A tryptophan near the C-terminus is the landmark of this site on a bacterial beta-hydroxyacyl-ACP dehydratase. Side chains from helices 1 and 3 of an 82-residue minibinder gather around its ring.

Target sequence: MGSPASKRGGESVRFFMIDRITRWEVGKCAEGLKNVALSEDFFDDHFPRRPVMPGVLLIEGMAQLSGLLLEASLREKFQRDAKAILTILDKVKFRDMVKPGEMLVYSTELVSLNELSGKVMVKATREGRLIASTGMVFSFKYVDDPKLEEKRRGLLDIWMGKHDA

Starting binder: MSKREQVLKEFIKIGEEILEEAEESGKDAEYYKRELRRNIRGYREMLELVRRGEDSGITDSTFSAVFDAAFSLFYSVKDFLN

A model of the two together, with the target as the first chain:
Amino acid sequence: MGSPASKRGGESVRFFMIDRITRWEVGKCAEGLKNVALSEDFFDDHFPRRPVMPGVLLIEGMAQLSGLLLEASLREKFQRDAKAILTILDKVKFRDMVKPGEMLVYSTELVSLNELSGKVMVKATREGRLIASTGMVFSFKYVDDPKLEEKRRGLLDIWMGKHDA
Amino acid sequence: MSKREQVLKEFIKIGEEILEEAEESGKDAEYYKRELRRNIRGYREMLELVRRGEDSGITDSTFSAVFDAAFSLFYSVKDFLN
């Protein structure tokens, strides 16, 4: 019997946890901002009596920024397109708690990269204070969609090349 | 038409095509459809800023990150639908 019709259901719904990318250095590092929403959805579901951001959602935001950096770095260095899938957390540290209304800065630095995997060191800070840090290892899942890749390459030529407006 | 305008118009077009594909797939792709709609709305808002000449607060580095994030989303949805 085949798998269900592709709902990601059963897991917590994954959201993009980065509101804005503020530093973007492909092959090197990235930073992003997250305003912790006063939305009750994840606070109510996870910690109804203590409205703090769950550590797993901190990790998701850190992983989303890191995955974007690694995917872009793979494209630049190896001319390959893949989805970065988090596989290993290394030496996770949680130093403080995050409450609704607080702004987090995620920063991620490339440690290593090849065509099969990438590693970053990533931190979450609040007002310069360390909230969480971890090493993360991602595996690349390659996507085979030649039509979409052709569109991407065409647009990249426009964006990075000389073009009269 | 500036480079930013050209790219954003194509993001909207590609995103809408993939959204239509997701709607026609018969798969339970509600998460991906919601993310596509949200991001297409963001591209439209950014396009309006660009058309009015009000995009000076967006650096080229930030726009490149938006470019990479857009295709990361498009590939993720295409992978799910396949």

That tryptophan is target W159. Binder helix 3 also runs past target L155, L148 and W24, while helix 1 lies along target K151, L155 and I158. No experiment stands behind the structures or binding outcomes described here; all are computed predictions. Each candidate adds mutations to the running best, initially the starting binder.

## Candidate 1: S2W and E10V

Carrying S2W and E10V, the binder is predicted to attach far less firmly. Loop residue S2 has no lasting target contact, while E10, in helix 1, rests against target L155. The variant cannot be placed reliably, so its contacts are unknown. Valine's poor fit to helices may contribute.

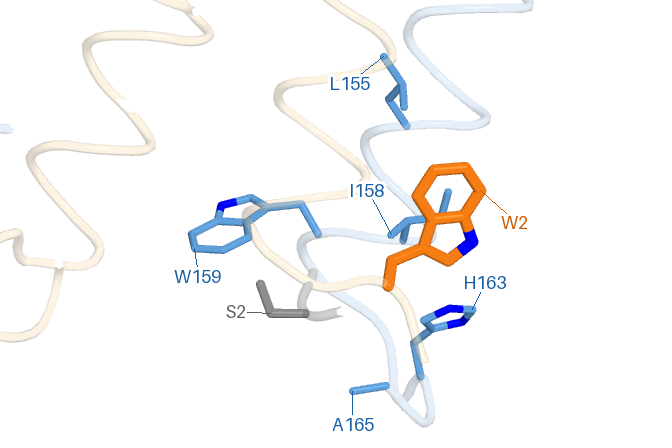
S2W overlaid on the earlier pose near target I158 and W159, with the old side chain gray, the new one orange and target residues blue. The close-ups each come from a single predicted structure, whose polar contacts are dashed; only those that persist from model to model count as bonds in the text.

## Candidate 2: E10Q and D60E

Swapped into the running best, E10Q and D60E severely impair predicted binding. One removes a charge beside target L155, and the other lengthens a helix 3 acid against target W159. Both look conservative, yet no dependable complex emerges to explain the loss.

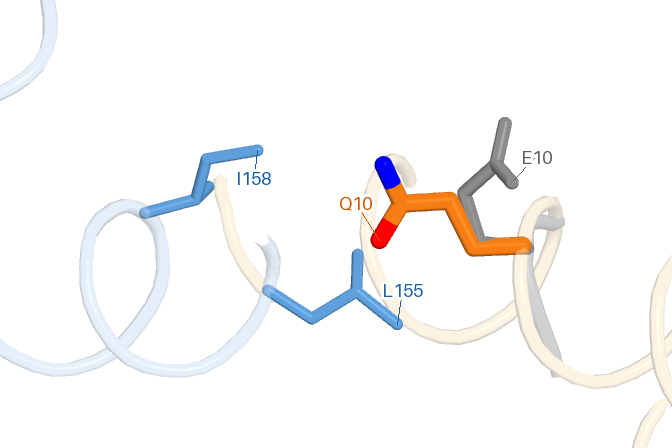
E10Q superimposed on the earlier pose, beside target L155 and I158.

## Candidate 3: K3R and F71H

Introducing K3R and F71H sharply lowers computed affinity. Binder K3 touches target W159, and F71 nestles among target L148, R152 and L155. The new placement is uncertain, but the smaller, more polar histidine may suit those leucines poorly.

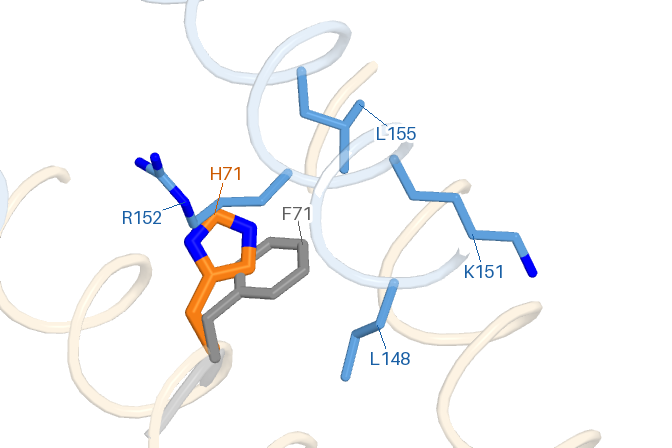
F71H overlaid on the earlier pose, among target L148, R152 and L155.

## Candidate 4: D60F and Y75F

The D60F and Y75F variant is predicted to associate more readily than the running best. With the binder slightly or substantially repositioned, F60 keeps the contact with target W159 and adds M160, plausibly better company for a ring than for an acid. Further along helix 3, F75 gives up the tyrosine's hydrogen bonds to target D81 and E149 but lies against both, as well as V143 and L148. Either mutation could supply the gain, and both are carried forward.

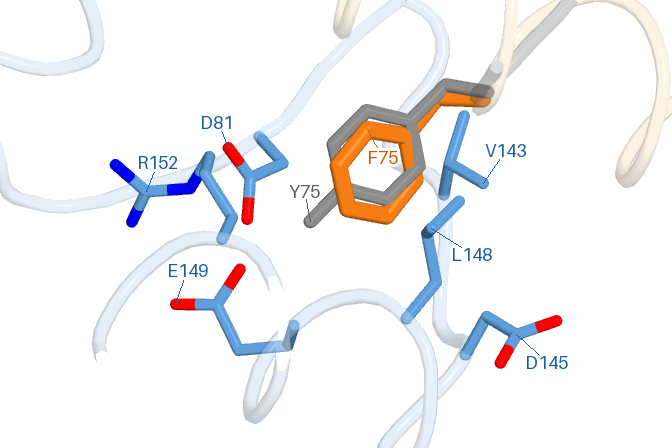
Y75F among target D81, V143, L148 and E149.

## Candidate 5: F67I and K78E

With F67I and K78E, the binder is expected to hold on far more weakly. Binder F67 spans target L155, L156 and W159, and K78 forms a salt bridge with target D145. No reliable arrangement is found for the variant. Losing the broad ring could hurt, as could setting one acid opposite another.

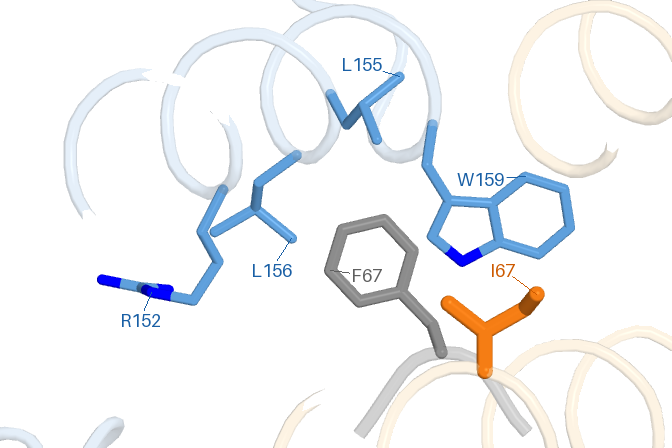
F67I superimposed on the earlier pose, facing target L155, L156 and W159.

## Candidate 6: Q6G and E10R

Placed in the running best, Q6G and E10R greatly weaken modelled binding. Binder Q6 only grazes target I158, and E10 meets target L155. Without a trustworthy new pose, we can only suspect that glycine loosens helix 1 or that arginine is unwelcome near target K151.

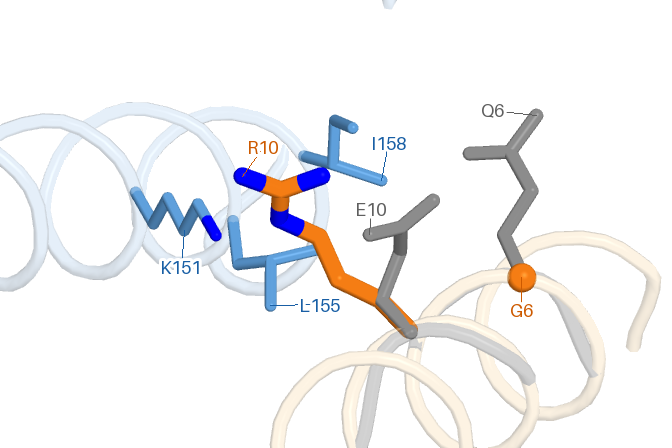
E10R and Q6G overlaid on the earlier pose, near target K151, L155 and I158.

## Candidate 7: Q6K and F75Y

Introducing Q6K and F75Y lowers predicted affinity. Binder K6 brushes target I158 just as glutamine does, while Y75 regains its hydrogen bonds to target D81 and E149, and the binder moves. Those bonds may not repay the cost of stripping water from the polar groups. This points toward phenylalanine at 75, although Q6K clouds the comparison.

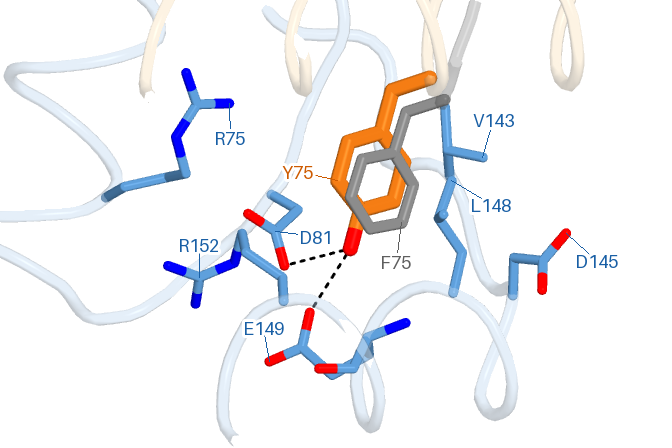
F75Y among target D81, V143, L148 and E149.

## Candidate 8: E10A and T62E

The E10A and T62E variant is computed to bind more readily than the running best. Binder A10 preserves the contact with target L155 using a small, helix-friendly side chain. In helix 3, T62 hardly reaches target I21, whereas E62 lies against target R20 and forms a salt bridge with it. That charge pairing is an attractive explanation, though it is not tested alone. Both mutations join the running best.

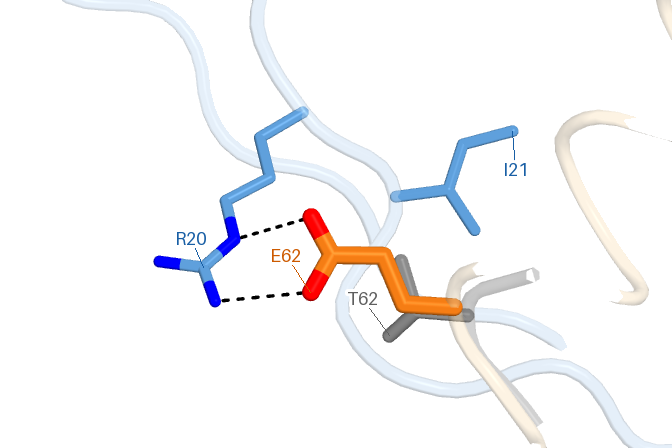
T62E beside target R20 and I21.

## Candidate 9: V7I and F11L

Bearing V7I and F11L, the binder is predicted to grip far less firmly. In helix 1, V7 skims target L155 and W159, and F11 leans on target L155. The variant has no well-defined placement. Leucine may fail to fill the space the ring leaves.

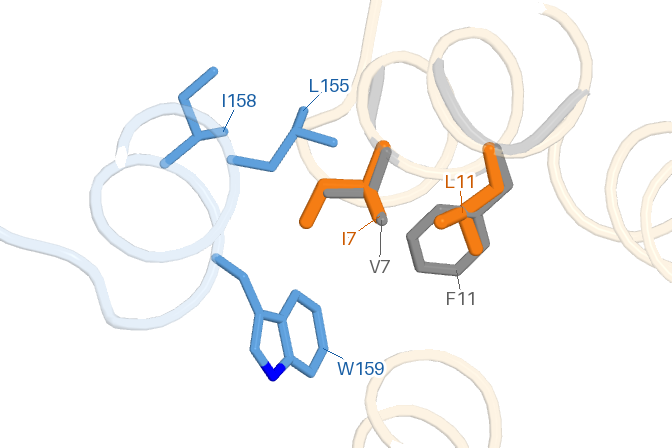
V7I and F11L overlaid on the earlier pose, near target L155 and W159.

## Candidate 10: V7I and S56K

Swapping in V7I and S56K strongly impairs computed binding. Binder I7 now sits properly against target W159, and loop position 56 still makes no stable contact. However, the pose changes, and binder D68 loses its hydrogen bond to target W24 and its packing with W24 and A72. That distant loss probably outweighs the local gain.

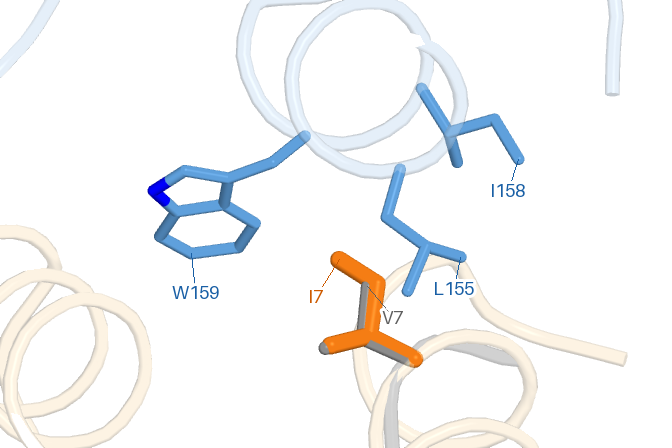
V7I near target L155 and W159, with the old binder superimposed on the new pose.

## Candidate 11: Q6R and V7I

Introducing Q6R and V7I cuts expected affinity steeply. The original side chains make only glancing contacts, Q6 with target L155 and I158, and V7 with target L155 and W159. No credible complex results, and such light contacts do not explain the drop.

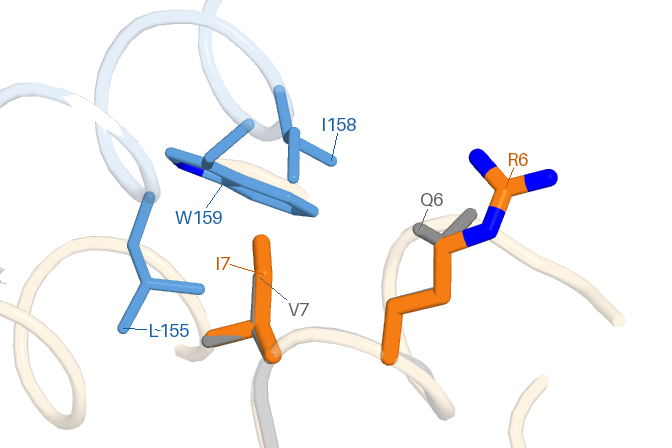
V7I and Q6R overlaid on the earlier pose, beside target L155, I158 and W159.

## Candidate 12: D68T and A69R

The D68T and A69R variant is predicted to associate far less readily. In helix 3, D68 hydrogen-bonds to target W24 and fits against W24 and A72. T68 abandons these, touching target L68 and hydrogen-bonding to R75, while position 69 moves from target L68 to F15.

As the binder shifts, its K3 gains a hydrogen bond to the backbone of target G161 and its V7 meets target W159, but its F75 and D79 part from target D81 and V143, respectively. The bulky arginine may be prying the helix out of place.

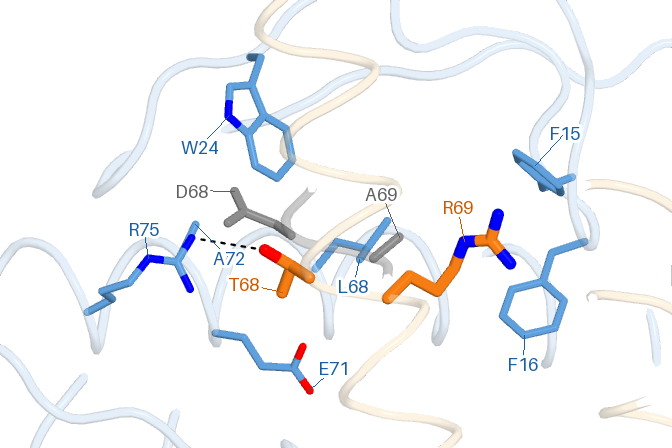
D68T and A69R among target F15, W24, L68 and R75.

## Candidate 13: E17D and R34L

Carrying E17D and R34L, the binder is expected to attach much more loosely. Binder E17 forms a salt bridge with target K151, while R34, in helix 2, has no consistent target partner. The new pose is unresolved. Aspartate may be too short for the bridge, or R34L may disturb the binder's fold.

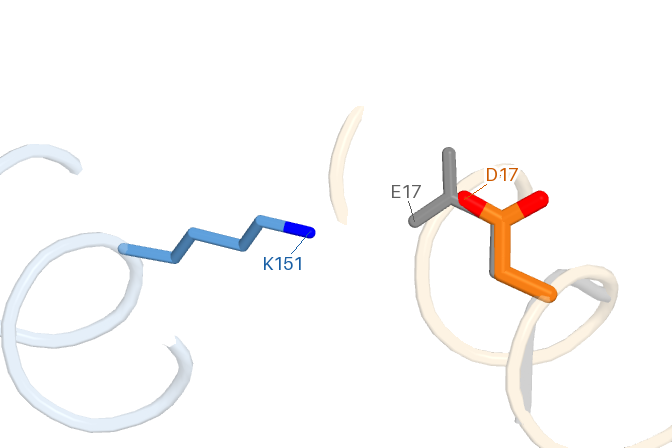
E17D superimposed on the earlier pose, opposite target K151.

## Candidate 14: V7F and R38L

Added to the running best, V7F and R38L badly impair predicted binding. Binder V7 lightly touches target L155 and W159, and R38, in helix 2, grazes target F15. Phenylalanine might crowd the tryptophan, but the variant's placement is too uncertain to tell.

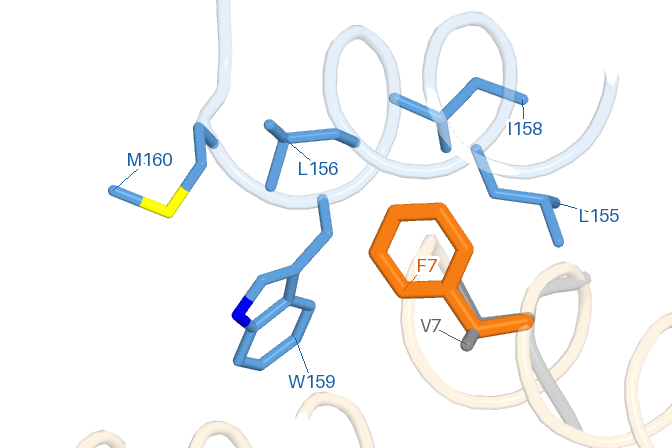
V7F overlaid on the earlier pose, near target L155 and W159.

## Candidate 15: D68E and D79A

Introducing D68E and D79A greatly lowers modelled affinity. Binder E68 stays against target W24 and A72 and forms salt bridges with R75 and R152, but loses the hydrogen bond to W24. Binder A79 gives up the salt bridge to target K141 and scarcely reaches K141 or V143. The new charge pairs apparently fail to make up for what is lost.

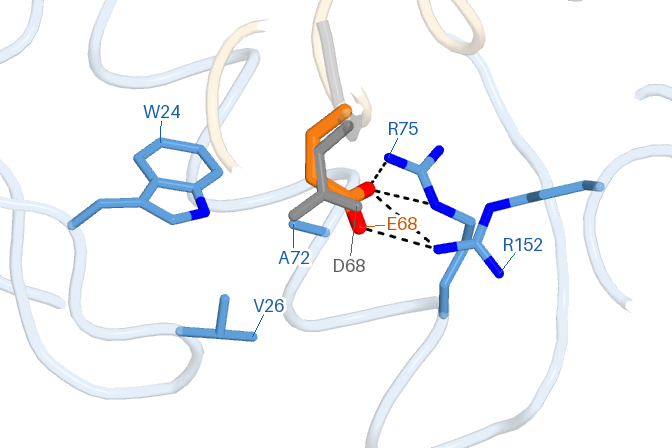
D68E among target W24, A72, R75 and R152.

## Candidate 16: K3R and A65E

The K3R and A65E variant is computed to associate much less readily. Binder K3 currently rests on target I158, and A65 tucks against target I21 and W24. No convincing pose emerges. A charged glutamate probably fits that nonpolar spot poorly, although K3R may share the blame.

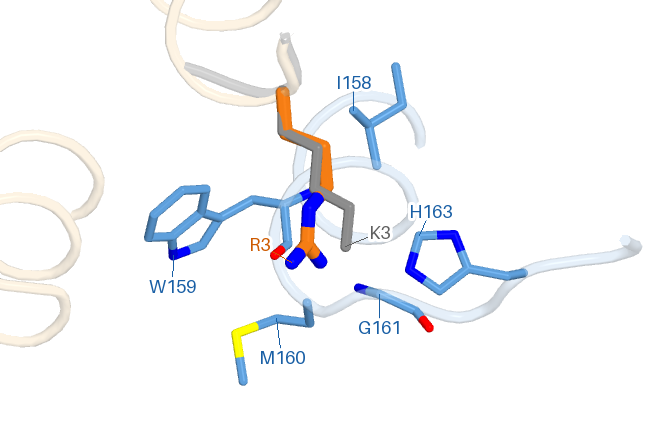
K3R superimposed on the earlier pose, near target I158, W159 and G161.

## Candidate 17: V7I and D79A

With V7I and D79A, the binder is predicted to attach more firmly. Binder I7 settles against target W159, and A79 keeps contact with target V143 despite losing the K141 salt bridge. Binder S72 also gains a hydrogen bond to target R75. Both mutations are kept. Each appears earlier in losing pairs, which suggests that their partners cause those losses or that their effects depend on context.

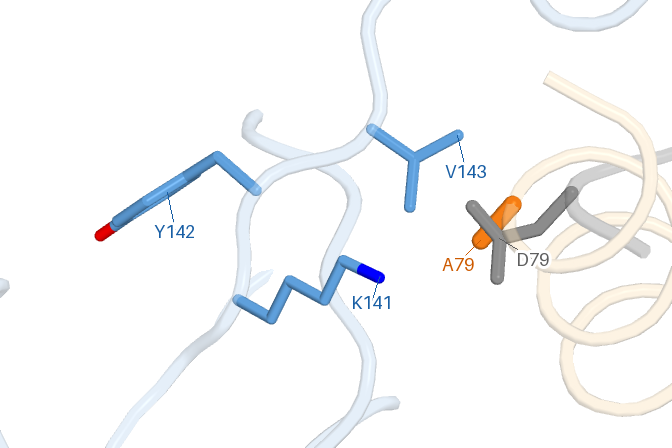
D79A beside target K141 and V143.

## What the target favors

The overall best design combines V7I, E10A, D60F, T62E, Y75F and D79A. It is predicted to bind far better than the start, with a confidently modelled interface.

Final binder: MSKREQILKAFIKIGEEILEEAEESGKDAEYYKRELRRNIRGYREMLELVRRGEDSGITFSEFSAVFDAAFSLFFSVKAFLN

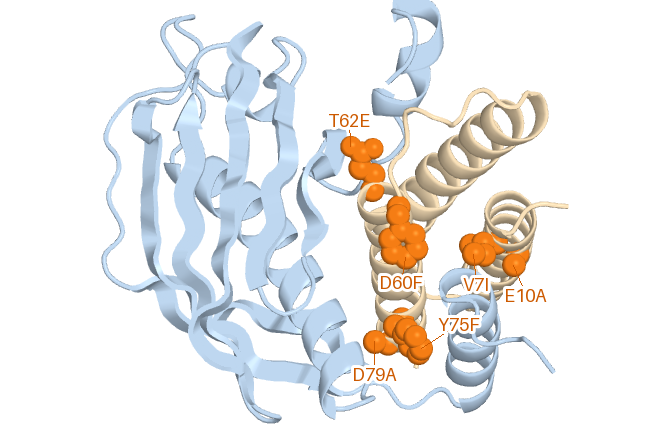
The final complex, with the target pale blue, the binder pale orange and side chains that differ from the start as orange spheres.

The predictions favor a nonpolar face against the target helix running from L148 to M160. Binder I7, F60, F63 and F67 surround target W159, while binder A10, F11, F71, F74 and F75 cover the stretch around target L155 and L148. Near target W24 and L68, they favor small residues at binder 65 and 69 and aspartate at 68, whose hydrogen bond to W24 vanishes in several losing candidates.

Polar support comes from binder S61, S64 and S72, and from E17 and K78 pairing with target K151 and D145. The salt bridge at binder 79 appears dispensable, and the one from E62 to target R20 is not evident in the final interface.

Because mutations arrive in pairs, lessons about single positions remain inferences. Still, the predictions argue against replacing the phenylalanines at binder 11, 67 and 71, putting large charged groups at 65 or 69, shortening E17, reversing the charge at 78, or pulling D68 away from target W24.